Side-chain changes in a nanobody modelled against ribosomal protein bS6

Target, small ribosomal subunit protein bS6: MTKYEIMFILSTHLTDEEKKESVAKVEDILAKAGAQEISTEIMGERKLAYPIKKKENGYYVLTNFVIDGTKLIDVETKLNITESLLKYMIVKNEK

Starting nanobody (VHH): QVQLQESGGGLVQAGGSLRLTCALSERISSFNTLGWFRQPPGKEREFVASLVISFDYTHYTDSVKGRFTISRDNAENTLYLQMNSLKTEDTAVYYCAASNSLRPSDEGAFDYWGQGTQVTVSS

Predicted complex (target, then binder):
């Protein structure tokens, strides 16, 4: 079990409820893959450095979790079909 | 060995400007997050600004928003902090830092640190 971080961007066109649902969806994807110690921090709305899917702003979220690294492919497969996500990146926390 | 070296500090009057420079011994793309911290006299080191490279996401502590700008030059392996409209409370030793974490303001997430450069703002 290794510590990881995911930063993901949601469309600011989503309602507050849809944003909450999207965060919960990401957490559920992680949990169903066996992730533990899931902790989410809302970073807030920011202007994107460049447009993504013709959006100029994004709602940034950072989630920390612990998972068996062999399960990350399953997580990524599900994240890649999650339409509310404009972009995400998962990194290994070596600390 | 990853090495970070700050320069550009000095004495400046309130309302003035300074540009801090941080030279990195590794390519900027070797890191996920770059940041600036400061330690005011007699206080603990505190977060100032950070840049999450893959997202080009900038984050600032509230007291510097609108006055300070973090930026980078990939070709020069250099991180900058442009400080405008300086106030006496901005007086501190300023440190640049680098991390493989995406956490933008957590001092504990930063693995590599410079030696610091003194900024003194006089009234």
């Amino acid at each position: 079990m290794t510590k990881y971080e995911i930063m993901f961007i949601l469309s600011t066109h989503l309602t507050d409820e849809e944003k909450k649902e999207s965060v919960a969806k990401v957490e559920d994807i992680l949990a169903k893959a066996g992730a533990q110690e899931i902790s989410t921090e809302i970073m807030g709305e920011r202007k994107l450095a460049y447009p993504i899917k013709k959006k100029e702003n994004g709602y940034y979220v950072l989630t920390n979790f612990v998972i068996d690294g062999t399960k990350l492919i399953d997580v990524e497969t599900k994240l890649n079909i999650t339409e509310s996500l404009l972009k995400y990146m998962i990194v290994k926390n070596e600390k | 060995q990853v090495q970070l070296q700050e320069s550009g500090g000095g004495l400046v009057q309130a309302g003035g400007s300074l540009r801090l420079t941080c030279a990195l011994s590794e390519r900027i793309s070797s890191f996920n997050t770059l940041g600036w911290f400061r330690q005011p006299p007699g206080k603990e080191r505190e977060f100032v600004a950070s840049l999450v490279i893959s997202f080009d996401y900038t984050h600032y502590t509230d007291s510097v928003k609108g006055r300070f700008t973090i930026s980078r030059d990939n070709a020069e392996n250099t991180l900058y902090l442009q400080m405008n409209s300086l106030k006496t409370e901005d007086t501190a030793v300023y440190y640049c830092a680098a991390s493989n974490s995406l956490r933008p303001s957590d001092e504990g997430a930063f693995d590599y640190w410079g030696q610091g450069t003194q900024v003194t703002v006089s009234s």

The site lay mainly on the target's β-strands, where hydrophobic M7, I9, M43, Y60, L62, M89 and V91 were accompanied by charged E5, R46 and K87. Binder CDR2 lay against target M7, R46, Y60 and K87 to M89, while CDR3 reached E5, L62, V91 and K95. Residues are numbered sequentially along each chain, without an antibody numbering scheme. All structures and binding effects described here were computed, and none was measured. Every change was made in the binder, and each round was compared with the working design, the best up to that point.

Round 1. D56G/Y57F, in CDR2, scored above the starting sequence and became the working design. G56 largely gave up the aspartate's contact with target A49. F57 lost the tyrosine's hydrogen bond to target R46 but still packed against M43, R46 and Y60, suggesting that the ring mattered more than its hydroxyl.

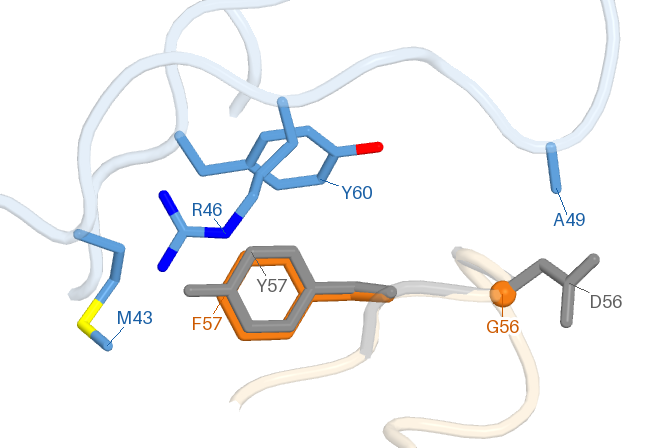
D56G/Y57F near target M43, R46, A49 and Y60, with old side chains gray, new ones orange and target residues blue. The close-ups each come from a single predicted structure, whose polar contacts are dashed; the discussion ignores those that don't recur across predictions.

Round 2. I53W/N100R ranked lower. Position 53 in CDR2 had no persistent target contact with either residue, and position 100 in CDR3 only grazed target V91 before and after. The contacts did not explain the loss.

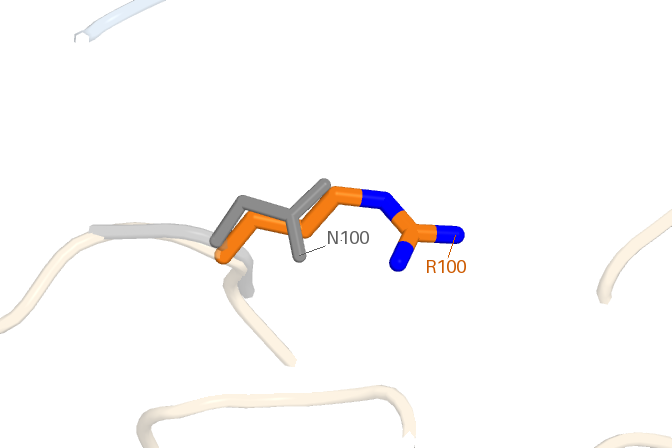
N100R, with no target residue near enough to draw.

Round 3. T58W/L102Y gave a large predicted loss. W58 gained a backbone hydrogen bond to target R46. Y102 kept the leucine's backbone bond to target E5 and its packing on M7 and V91, and also reached L62, but binder S54 lost contact with target M89. The larger ring may have shifted the fit, although either change could have been responsible.

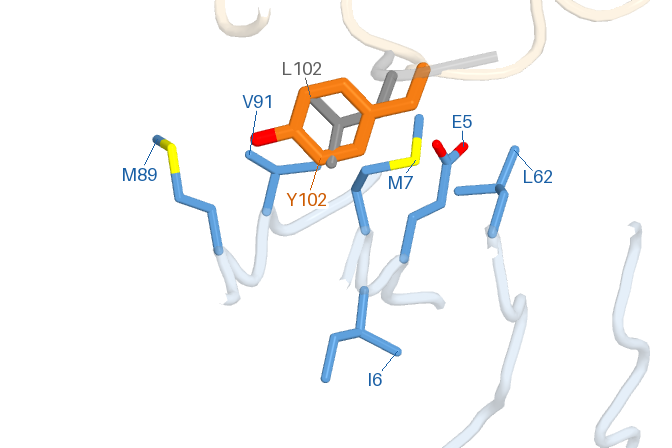
L102Y among target E5, M7, L62, M89 and V91.

Round 4. G56Y/L102S came out far behind in the prediction, and the binder could not be placed reliably. Serine would leave target M7 and V91 without the leucine's hydrophobic cover, while tyrosine might strain the loop where glycine had been.

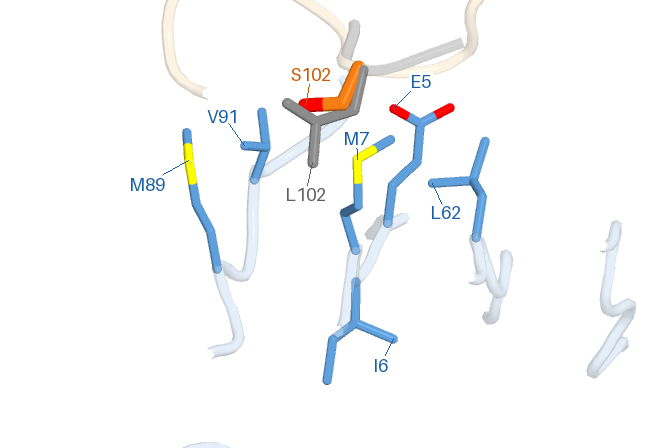
L102S beside target E5, M7 and V91.

Round 5. With G108V/F110V in CDR3, predicted binding was weaker. Both positions had only brushed target K95. V108 gained a backbone hydrogen bond to it and V110 remained marginal, while binder D111 stopped packing against it. The valines may have disturbed the shape of the loop.

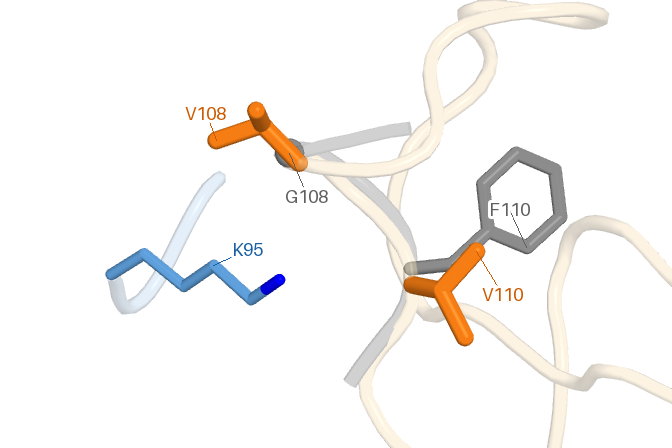
G108V/F110V near target K95.

Round 6. G56D/L102K scored far below the working design and yielded no dependable pose. The starting design had accommodated D56, so the likelier cause was the lysine, which would bring a charge against hydrophobic target M7 and V91.

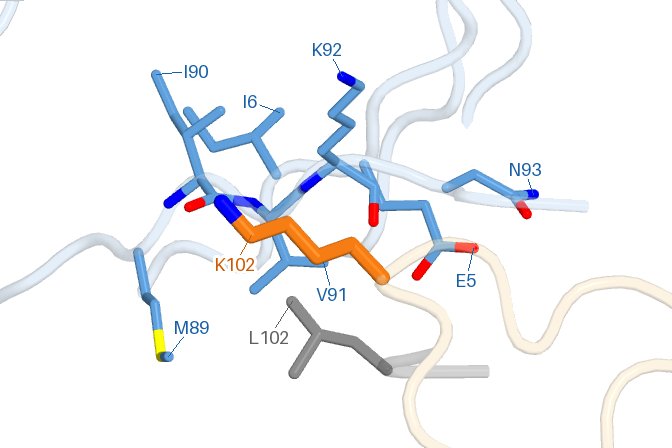
L102K laid onto the earlier design's pose, near target E5, M89 and V91.

Round 7. L102R/R103T ranked much lower, with the binder's position left uncertain. The pair removed both the leucine that covered target M7 and V91 and the arginine that formed a salt bridge with E5 and lay against L62. An arginine one position earlier was apparently no substitute.

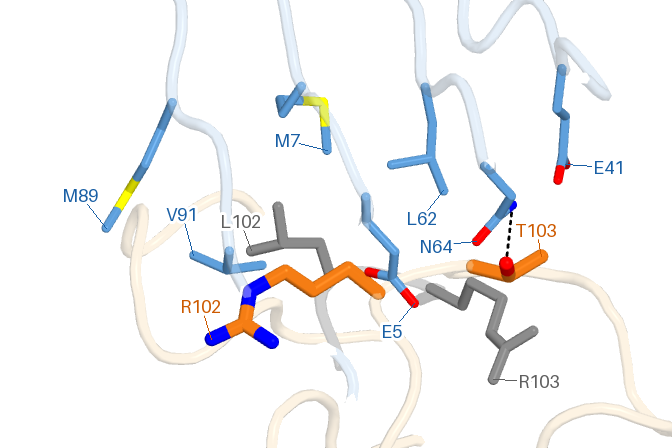
L102R/R103T near target E5, M7, L62 and V91.

Round 8. For F57I/L102I, predicted binding was much weaker, and no reliable complex emerged. Both positions stayed hydrophobic, so shape probably mattered. Isoleucine branches close to the backbone and might reproduce neither the ring's fit against target M43, R46 and Y60 nor the leucine's against M7 and V91.

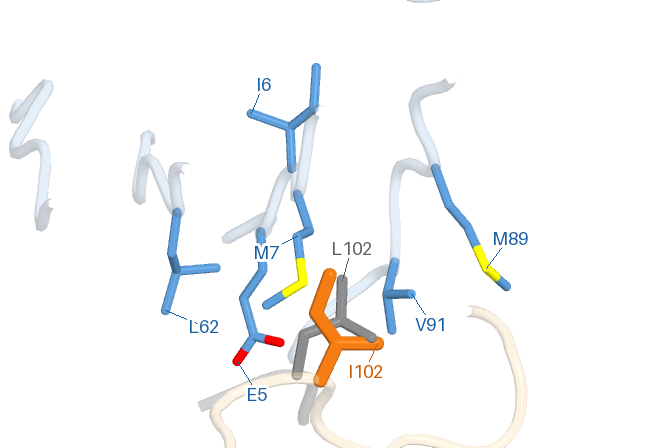
L102I among target E5, M7, M89 and V91.

Round 9. T58A came out behind in the prediction. Like threonine, alanine scarcely reached target R46. Elsewhere, binder F57 gained contact with target M7 and binder D111 lost its packing on K95. These shifts offered no clear explanation.

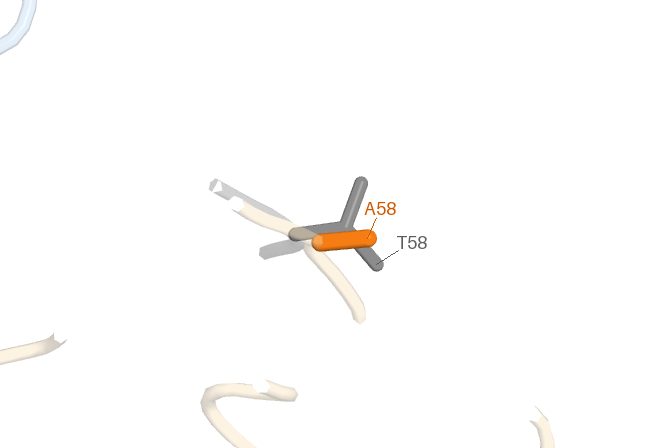
T58A, with no target residue within drawing distance.

Round 10. I53W alone produced a predicted loss, so it could have accounted for the result of round 2. Neither side chain held a lasting contact with the target, which suggested an indirect effect, perhaps on the conformation of CDR2.

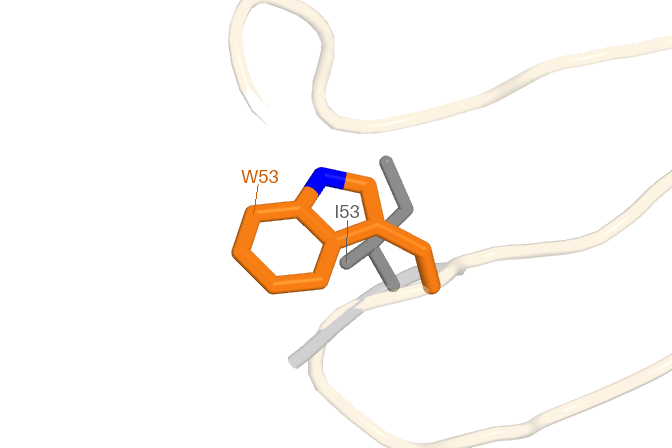
I53W, with no target residue close enough to show.

Round 11. F55I/T58W gave a large predicted gain and was carried forward. I55 kept the phenylalanine's contacts with target M7, I9, Y60, K87 and Y88, gave up M89, and added a backbone hydrogen bond to Y60. W58 packed against target R46 and bonded to it through the backbone, where threonine had hardly touched. Binder G56 also gained a backbone bond to Y60, F57 reached M7, and L102 packed on E5. The smaller residue at 55 may have let CDR2 settle closer while the indole covered the arginine, but the two contributions were not separated. The presence of W58 here made L102Y the stronger suspect in round 3.

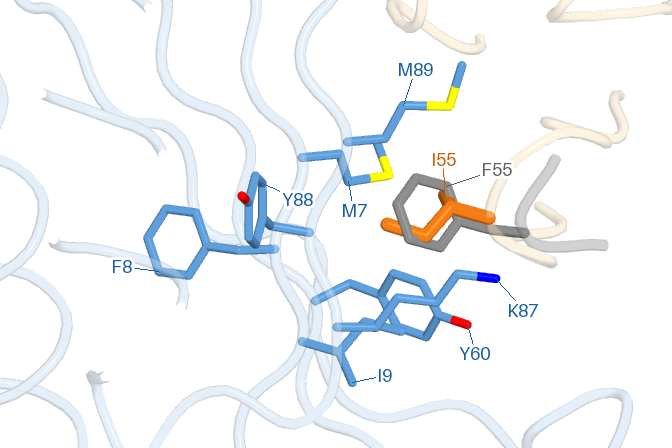
F55I among target M7, I9, Y60, K87, Y88 and M89.

Round 12. A109V ranked about level with the working design and was not kept. Either residue made only glancing contact with target K95. The salt bridge from binder R103 to target E5 disappeared from this model without an evident cost.

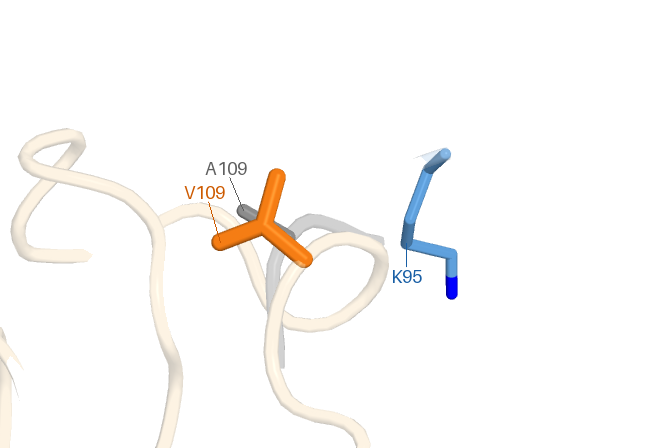
A109V near target K95.

Round 13. N100W/R103Y scored far below the working design. W100, like the asparagine, only skimmed target V91. Y103 packed on target L62 but could not replace the salt bridge to E5, and binder G56 lost its backbone bond to Y60. Removal of the positive charge was a plausible cause, though it was not isolated.

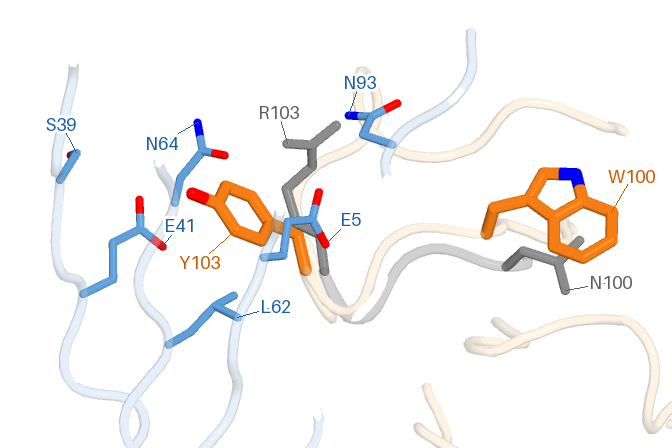
N100W/R103Y near target E5, L62 and N64.

Round 14. With H59K in CDR2, predicted binding was stronger, and this became the working design. The histidine's hydrogen bond to target R46 gave way to a marginal contact, while binder L102 gained packing on target M89. The local contacts did not explain the gain.

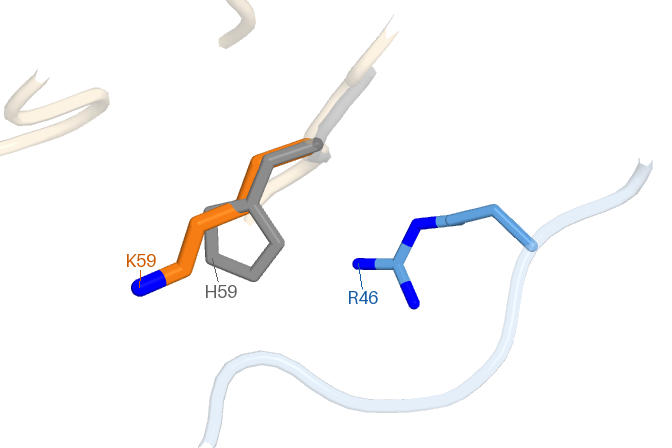
H59K beside target R46.

Round 15. S54F/F57V came out far behind in the prediction and had no trustworthy pose. Phenylalanine may have been too bulky where serine lay against target M89, and valine too short to span M7, M43, R46 and Y60. As in round 8, loss of the ring at 57 coincided with a second change.

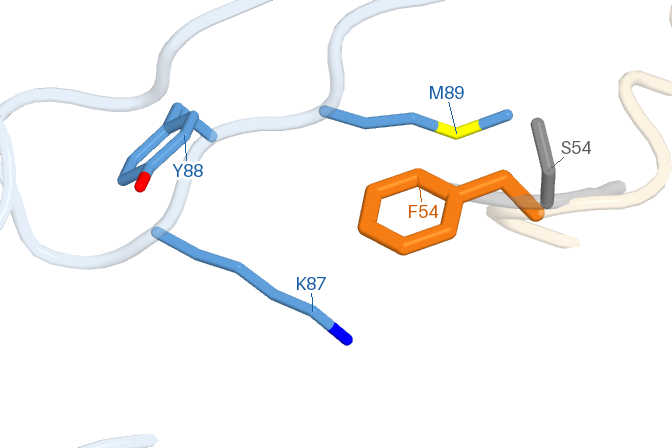
S54F near target K87, Y88 and M89.

Round 16. R103L caused a large predicted loss. Leucine preserved the packing on target L62 but not the salt bridge to E5, and new packing of binder D111 on target K95 did not compensate. Together with the threonine and tyrosine variants, this pointed to a need for a long, positive side chain near E5. Round 12 suggested, however, that the bridge itself need not appear in every model.

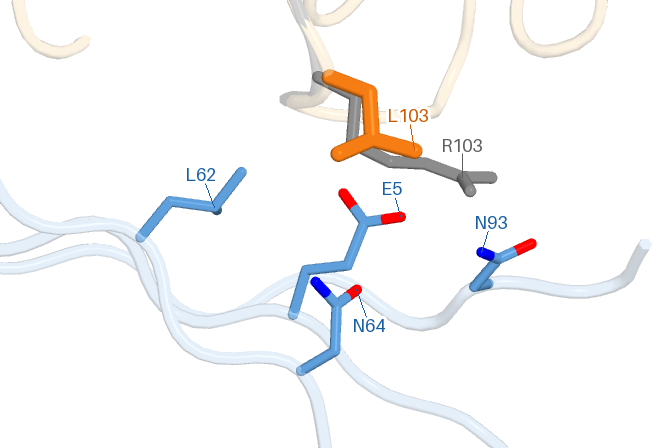
R103L near target E5, L62 and N64.

Round 17. F57W ranked much lower. Tryptophan kept contact with target M43, R46 and Y60 and added G44, but lost M7. Binder I55, W58 and L102 also lost their packing on target K87, K47 and M89, respectively. The larger ring probably displaced the binder from its close fit.

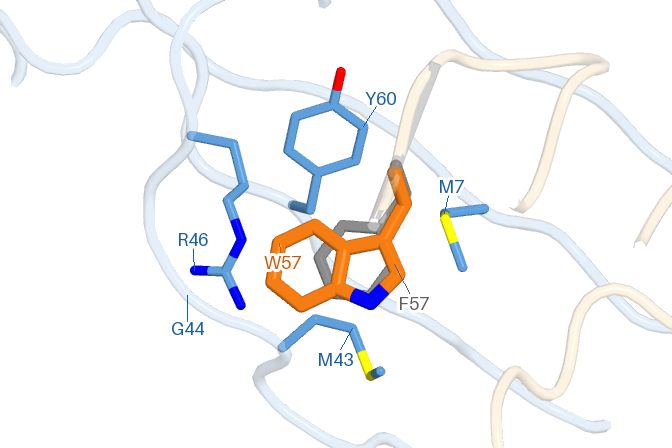
F57W among target M7, M43, G44, R46 and Y60.

The best design overall was that of round 14, carrying F55I/D56G/Y57F/T58W/H59K, all in CDR2. It scored far above the start, and its interface was predicted with confidence.

Final nanobody: QVQLQESGGGLVQAGGSLRLTCALSERISSFNTLGWFRQPPGKEREFVASLVISIGFWKYTDSVKGRFTISRDNAENTLYLQMNSLKTEDTAVYYCAASNSLRPSDEGAFDYWGQGTQVTVSS

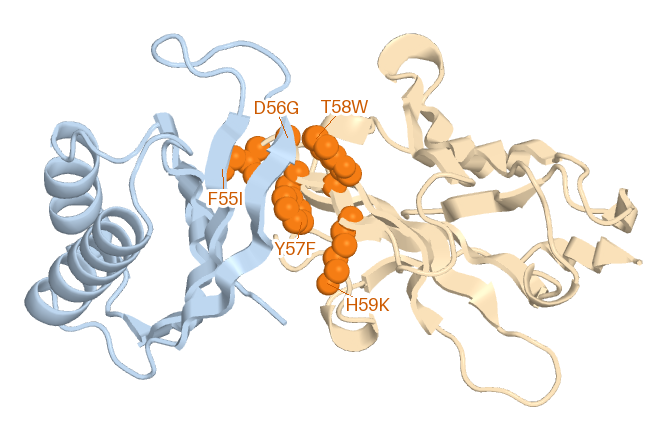
The final complex, with the target pale blue, the binder pale orange and side chains that differ from the start as orange spheres.

Against this target, the predictions favored close hydrophobic packing around M7, supported by backbone hydrogen bonds to Y60, R46 and E5. In binder CDR2, they favored isoleucine at 55 against target I9 and Y60, together with tryptophan at 58 over R46 and K47. Glycine at 56 was favored together with phenylalanine at 57, whose ring spanned target M7, M43, R46 and Y60. Lysine was preferred to histidine at 59, for unclear reasons. In CDR3, they favored keeping leucine at 102 on target M7, M89 and V91, and arginine at 103 beside E5. Binder S54 on target M89, S101 bonded to E5 and P104 on M43 completed the interface.

The predictions disfavored tryptophan at binder 53 or 57, alanine at 58 and uncharged replacements at 103. Every variant that replaced L102 or put a branched aliphatic residue at 57 also fell far behind, although each carried a second change. Larger side chains at the marginal positions 100, 108 and 109 brought no predicted gain in the variants tried.